The target is a lipocalin-like protein from Sphingobacterium: MNLYRLIILVFSVLLLSSHAQQNPIHKKWKLVAEEITYFNFDNTRYEESRDRLDSIKNETVLFLPNGSFKSSDGDGSYKIIKDSVHLFLNGSTVSLKYELKNSKLVMERHIKESRFIIRSKLYLE

The starting design is a 66-residue minibinder: MRRRERRAALPRGPRTIEGFVRDYRAWRRRYGPASIEELEDLIAEYFPGNRFFQFVVRPELIERVR

This is the structural model for those sequences.
Amino acid sequence: MNLYRLIILVFSVLLLSSHAQQNPIHKKWKLVAEEITYFNFDNTRYEESRDRLDSIKNETVLFLPNGSFKSSDGDGSYKIIKDSVHLFLNGSTVSLKYELKNSKLVMERHIKESRFIIRSKLYLE
Amino acid sequence: MRRRERRAALPRGPRTIEGFVRDYRAWRRRYGPASIEELEDLIAEYFPGNRFFQFVVRPELIERVR
Repeated sequence: MNLYRLIILVFSVLLLSSHAQQNPIHKKWKLVAEEITYFNFDNTRYEESRDRLDSIKNETVLFLPNGSFKSSDGDGSYKIIKDSVHLFLNGSTVSLKYELKNSKLVMERHIKESRFIIRSKLYLE
Repeated sequence: MRRRERRAALPRGPRTIEGFVRDYRAWRRRYGPASIEELEDLIAEYFPGNRFFQFVVRPELIERVR
């Protein structure tokens, strides 16, 4: 095999390998915990004694490459836009900030109450 | 107070946002407004099993009943 044919073969293998790359979010995720914290409107902590961390057992969500997701009580679709995942479930649309690091996924949502902000984080792995 | 728990369960209606809102409003008329912690427990009981669904819809549920 001459050098030209070797270069083409190596380049072809590299092209095939890059096509096999998968988005890390495309897997079945185990729900681990939900964290609830409270903030004043200036982003300082509000009544830290109200904070909760709830462990979650035996629950999963699967994000499929085709843009659908599956969970035990509902299936839907999703779209990733920058650092957000947009979920379409049961006629509702919601945008969740997400972070994917070291095979761990964290989704975050805020609720603005009249006097404080509730932050919810869902931890998956 | 000991005679009756404030936290009677919601009736098991349709597992939808509208179903929860209707059933919670009936519950509230009987038992008074739930605290945020009680409301979270009622949501968890109404949608058992899938915390992902609850996480996604909880803000809308709270907004619609407060």

The site lies mostly on the target's β-strands, where hydrophobic residues such as Val61, Val94, Leu96 and Leu122 are bordered by charged ones, including Glu34, Asp54 and Arg109. The binder lays its fourth helix against this surface, while its third helix reaches target Arg50. All structures and outcomes here are computed from predicted interfaces rather than measured. Each variant is made from the baseline, the best design so far, and compared with it.

The first variant, E37P, ranks about the same as the starting design. In the binder's third helix, Glu37 forms a salt bridge with target Arg50, whereas proline packs against that arginine. One kind of contact appears to compensate for the other, and the mutation is not kept.

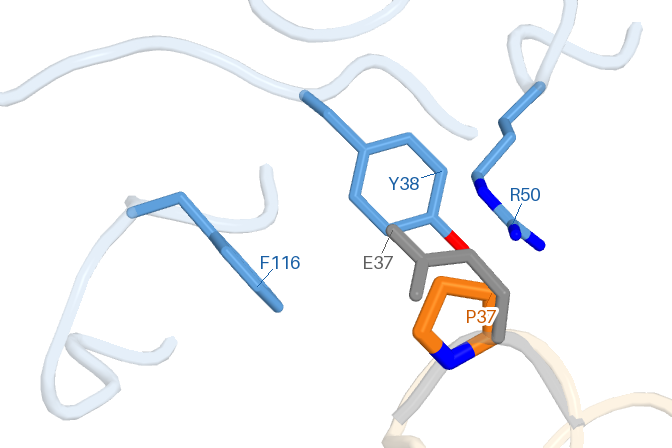
E37P is shown with the old binder laid onto the new pose, the old side chain gray, the new one orange, and target Tyr38, Arg50 and Phe116 blue. These views use one predicted model apiece and draw its polar contacts as dashes; only those that persist from model to model count as bonds in the text.

F52Y ranks lower. Phe52, in the binder's fourth helix, sits among target Val61, Phe69, Leu87 and Leu122. The tyrosine variant cannot be placed reliably, so its contacts are unknown, but a hydroxyl would plausibly be costly to bury among these nonpolar residues.

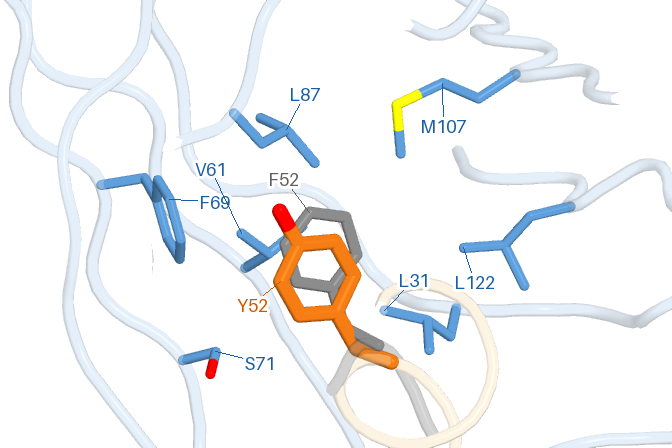
F52Y is shown with target Val61, Phe69, Leu87 and Leu122.

Pairing N50S with F52L leaves the ranking essentially unchanged. In the loop before the fourth helix, binder Asn50 hydrogen bonds to target Ser71; serine bonds to target Asp73 instead. Leucine retains only Val61 among the phenylalanine's target partners, so the ring seems dispensable in this combination. The starting design remains the baseline.

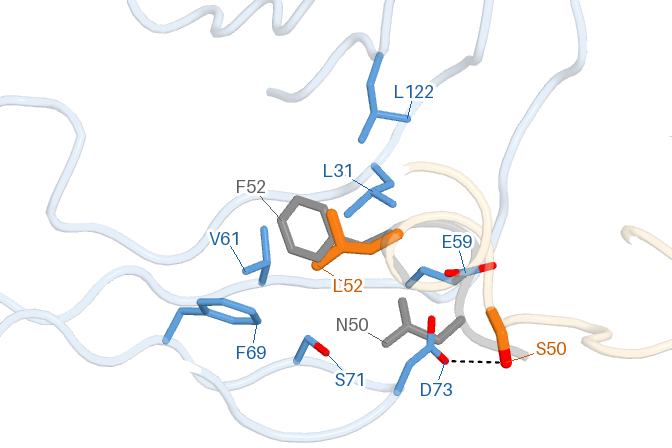
N50S and F52L appear beside target Val61, Ser71 and Asp73.

With N50Q and F52L, the design ranks higher and becomes the baseline. Glutamine rests against target Asp73, which now hydrogen bonds to the backbone of binder Leu52 and Phe53. A carboxylate suits the exposed amides at the start of a helix. Binder Asp41 also gains a salt bridge to target Arg52. Only position 50 differs from the preceding variant, so glutamine is favored over serine alongside Leu52.

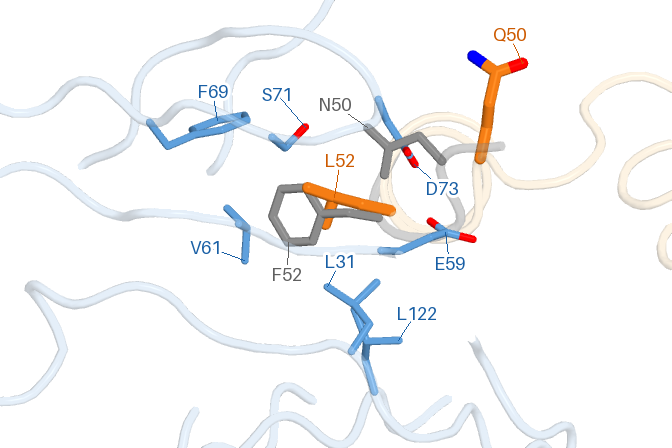
N50Q and F52L are drawn with target Val61, Ser71 and Asp73.

Q50R together with F55E ranks far lower. In the baseline, binder Gln50 touches target Asp73, and binder Phe55 nestles against target Leu96, Met107, Arg109, Ser120 and Leu122. No dependable pose emerges for the variant. Placing a charge in that largely hydrophobic pocket is a likely cause, although the new arginine may contribute.

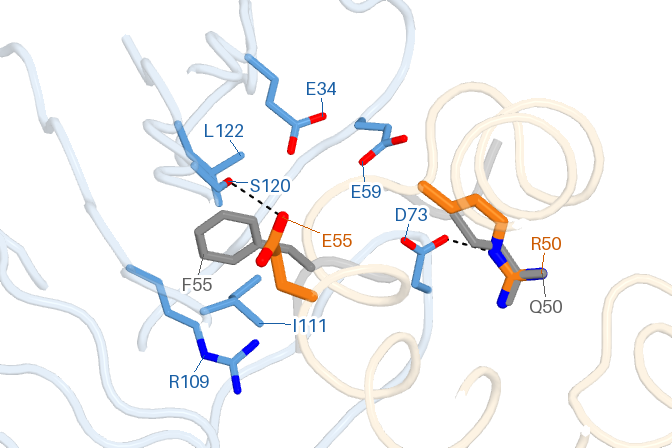
Q50R and F55E are shown with target Asp73, Arg109, Ser120 and Leu122.

E40V ranks higher and is carried forward. The third helix gives up a hydrogen bond from Glu40 to target Tyr38, and valine only grazes target Ile36, Tyr38 and Arg52. These light contacts hardly explain the gain. Removing a charge beside a partly nonpolar surface may help, as may a new backbone hydrogen bond between binder Val56 and target Arg109.

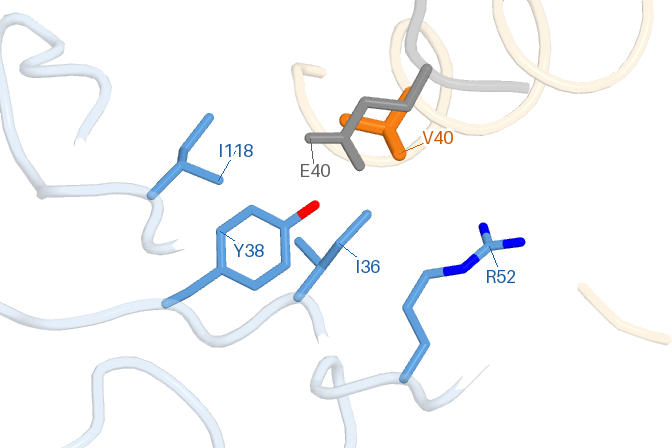
E40V appears with target Ile36, Tyr38 and Arg52.

The combination of E37D and R51I ranks far lower. Aspartate preserves the salt bridge to target Arg50. Isoleucine, in the fourth helix, keeps the backbone hydrogen bonds to target Glu59 and Asp73, but cannot replace the salt bridges from binder Arg51 to target Glu34 and Asp54. Losing those charge pairs is probably the larger cost.

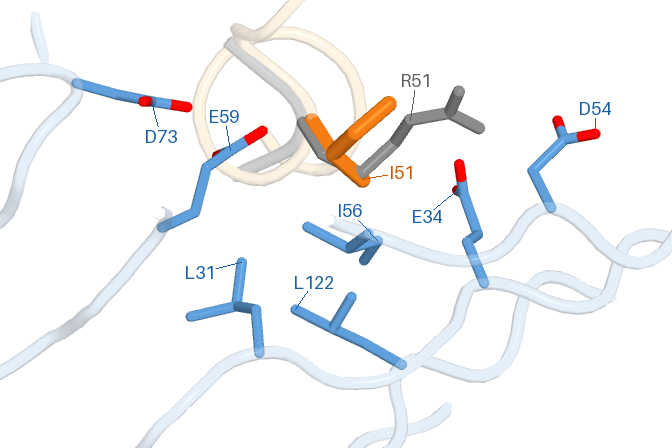
R51I is drawn with target Glu34, Asp54, Glu59 and Asp73.

A variant carrying F55L and V56Y ranks lower. Leucine packs only against target Leu96, giving up most of the pocket that phenylalanine fills. Tyrosine keeps valine's contacts with target Leu89 and Val94 and hydrogen bonds to target Ser92 and the Leu89 backbone, while binder Glu60 loses its own bond to that serine. The added polar contacts apparently do not repay the losses.

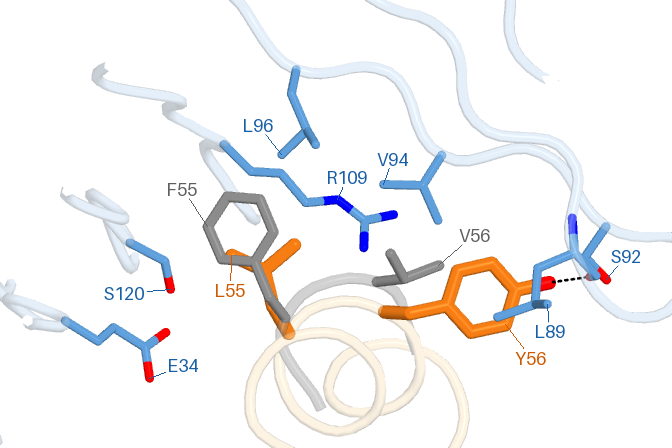
F55L and V56Y are shown with target Leu89, Ser92, Val94 and Leu96.

F53L with R58K ranks lower than the baseline. Both lie in the fourth helix, where leucine retains phenylalanine's contacts with target Asp73, Leu89 and Asn90. Lysine keeps the salt bridge to target Glu34, but loses arginine's hydrogen bond to target Ser120 and its packing against Ile111, and sits near the positive charge of target Arg109. Charge alone may be insufficient at position 58, though neither mutation is tested separately.

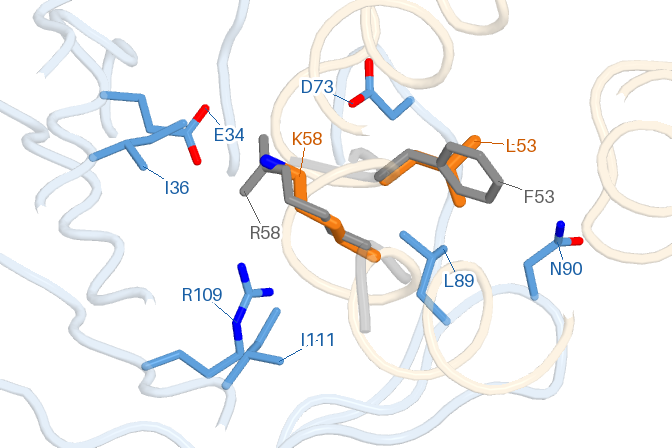
F53L and R58K appear with target Glu34, Asp73, Leu89 and Arg109.

When L52S and V56Y are combined, the design ranks far lower. The binder adopts a different pose in which neither new residue makes a lasting contact, whereas Leu52 and Val56 reach target Val61, Leu89 and Val94 in the baseline. Since Tyr56 stays on the site in the earlier pairing, suspicion falls on the small, polar serine.

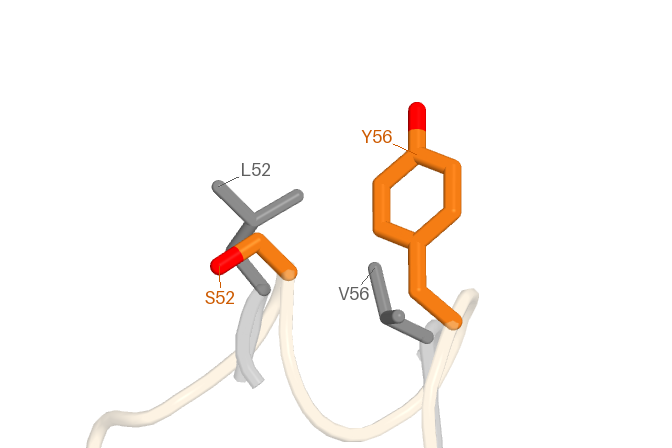
L52S and V56Y are shown with the old binder laid onto the new pose and no target residue near enough to draw.

R51P ranks far lower. Proline touches target Leu31, Ile56 and Glu59, but arginine's salt bridges to target Glu34 and Asp54 disappear. So do the backbone hydrogen bonds to target Glu59 and Asp73, consistent with proline having no amide hydrogen. Like the isoleucine variant, this suggests that the acidic patch needs a positive partner.

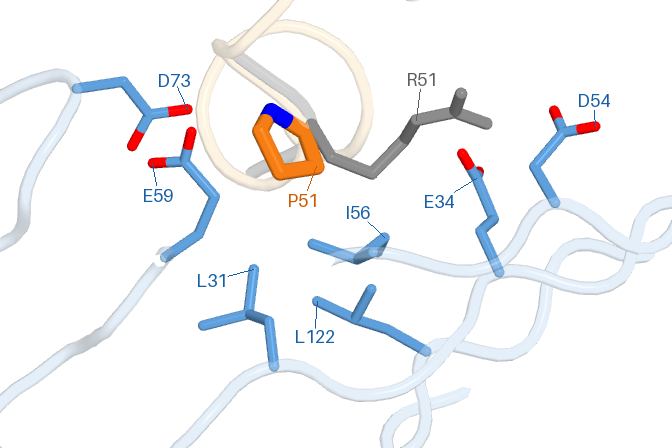
R51P is drawn with target Leu31, Glu34, Asp54 and Glu59.

Introducing I36E lowers the ranking. Binder Ile36, in the third helix, lies against target Glu113 and Phe116. Glutamate reaches the same residues but brings a negative charge close to Glu113, a likely source of repulsion. Neighboring binder Glu37 also loses its salt bridge to target Arg50.

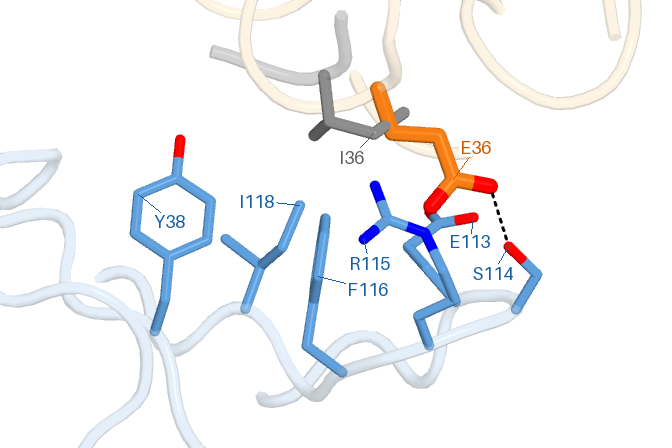
I36E appears beside target Glu113, Phe116 and Ile118.

F55D ranks far lower. The phenylalanine contacts with target Leu96, Met107 and Leu122 have no counterpart to inspect, because the variant's pose is uncertain. Here the loss belongs to position 55 alone, supporting the inference that its pocket disfavors an acidic side chain, even with target Arg109 nearby.

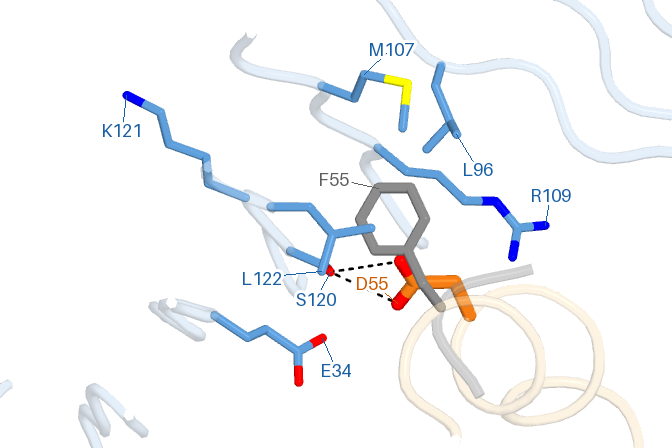
F55D is shown with target Leu96, Met107, Arg109 and Leu122.

D41Q ranks level with the baseline and is not retained. The salt bridge from binder Asp41 to target Arg52 becomes a hydrogen bond, and binder Val40 gains contact with the same arginine. A neutral polar partner seems adequate at this point on the third helix.

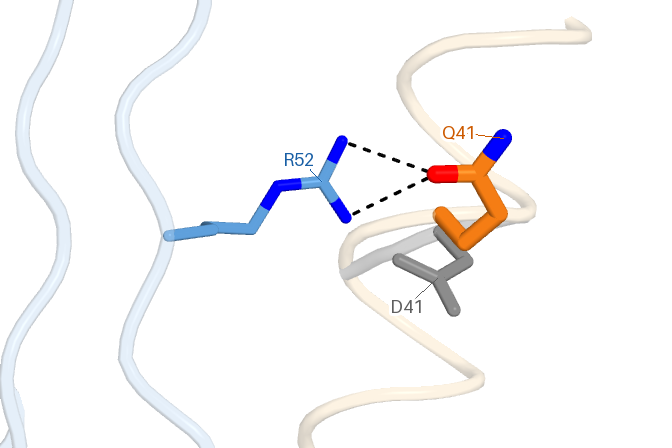
D41Q is drawn with target Arg52.

Together, S35D and E37P rank higher, and both enter the baseline. Binder Ser35, in the loop before the third helix, has no consistent target contact; aspartate there takes over the salt bridge to target Arg50 from binder Glu37. Proline meanwhile packs against target Tyr38 and Arg50. Since E37P alone is neutral in the starting design, the benefit may come from adding this packing while preserving a charge pair.

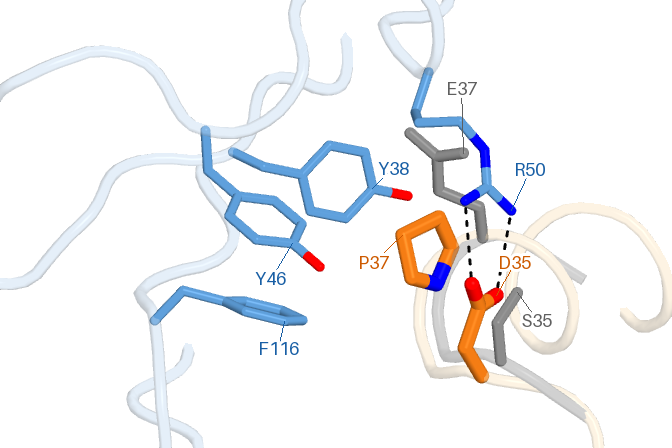
S35D and E37P appear with target Tyr38, Tyr46 and Arg50.

V56F with R66H makes no appreciable difference to the ranking. Phenylalanine adds target Leu87 and Phe88 to valine's contacts, but binder Leu52 and Phe55 lose touch with target Val61 and Met107, respectively. At the binder's C terminus, histidine forfeits arginine's salt bridge to target Glu113. Gains and losses may cancel, and the baseline stands.

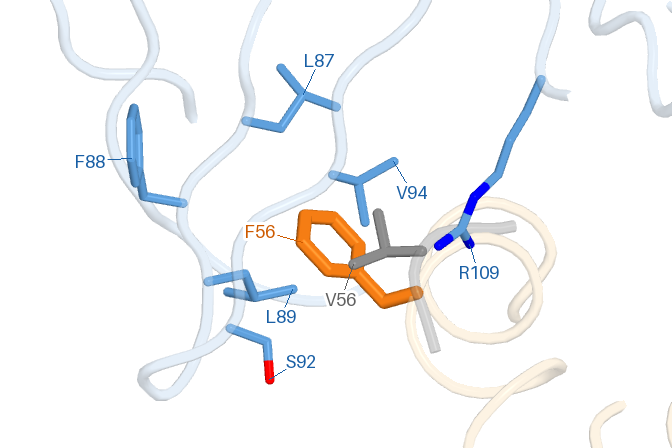
V56F is shown with target Leu87, Phe88, Leu89 and Val94.

The variant with R3Y and E38L ranks about the same, so neither mutation is kept. In the binder's first helix, tyrosine replaces a positive charge near target Arg50 with a packing contact. Binder position 38 only brushes that arginine as either glutamate or leucine. The contacts do not explain why relieving the apparent repulsion brings no gain.

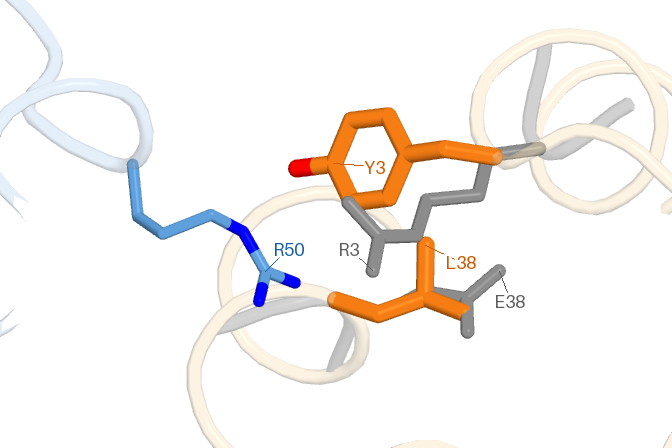
R3Y and E38L are drawn with target Arg50.

P37D combined with E38Q ranks lower. Aspartate exchanges proline's packing for a hydrogen bond to target Tyr38 and a salt bridge to target Arg50, while binder Asp35 loses its bridge to that arginine. Binder Gln38 makes no persistent contact. The two aspartates may compete for one partner, leaving little to offset the lost packing.

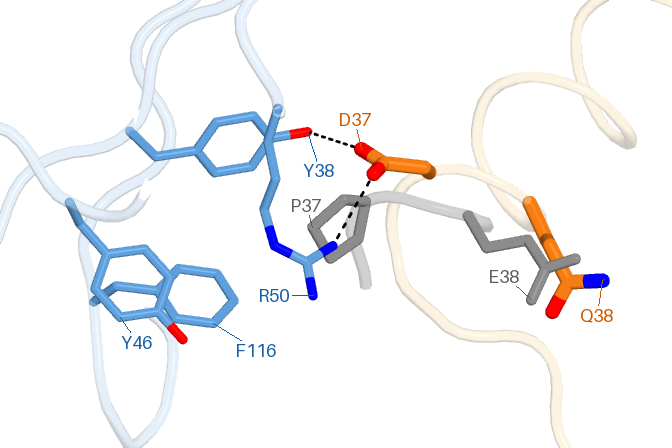
P37D and E38Q appear with target Tyr38, Tyr46 and Arg50.

The best design overall carries S35D, E37P, E40V, N50Q and F52L, has a confidently predicted interface, and ranks far higher than the start: MRRRERRAALPRGPRTIEGFVRDYRAWRRRYGPADIPELVDLIAEYFPGQRLFQFVVRPELIERVR

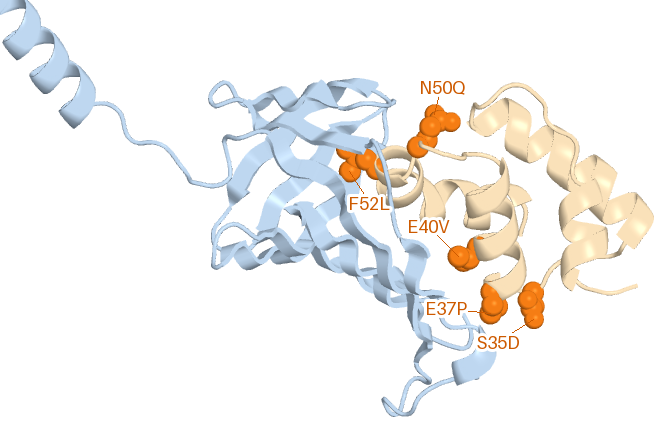
The whole final complex is shown with the target pale blue, the binder pale orange, and side chains that differ from the start as orange spheres.

Against this target, the predictions favor a fourth helix that combines hydrophobic packing with well-placed positive charges. Binder Phe55 fills the pocket at target Leu96, Met107 and Leu122, while binder Arg51 pairs with target Glu34 and Asp54. Paired mutations give more tentative support to arginine at binder position 58, a nonpolar residue at 52 with glutamine at 50, and valine or perhaps phenylalanine at 56.

Around the binder's third helix, the predictions favor nonpolar side chains at 36 and 40, and Asp35 with Pro37 to engage target Arg50 and Tyr38. Either aspartate or glutamine at binder position 41 suits target Arg52. The changes to avoid in the binder are an acidic residue at 55 or 36, loss of the arginine at 51, tyrosine and probably serine at 52, and possibly a second aspartate competing for target Arg50.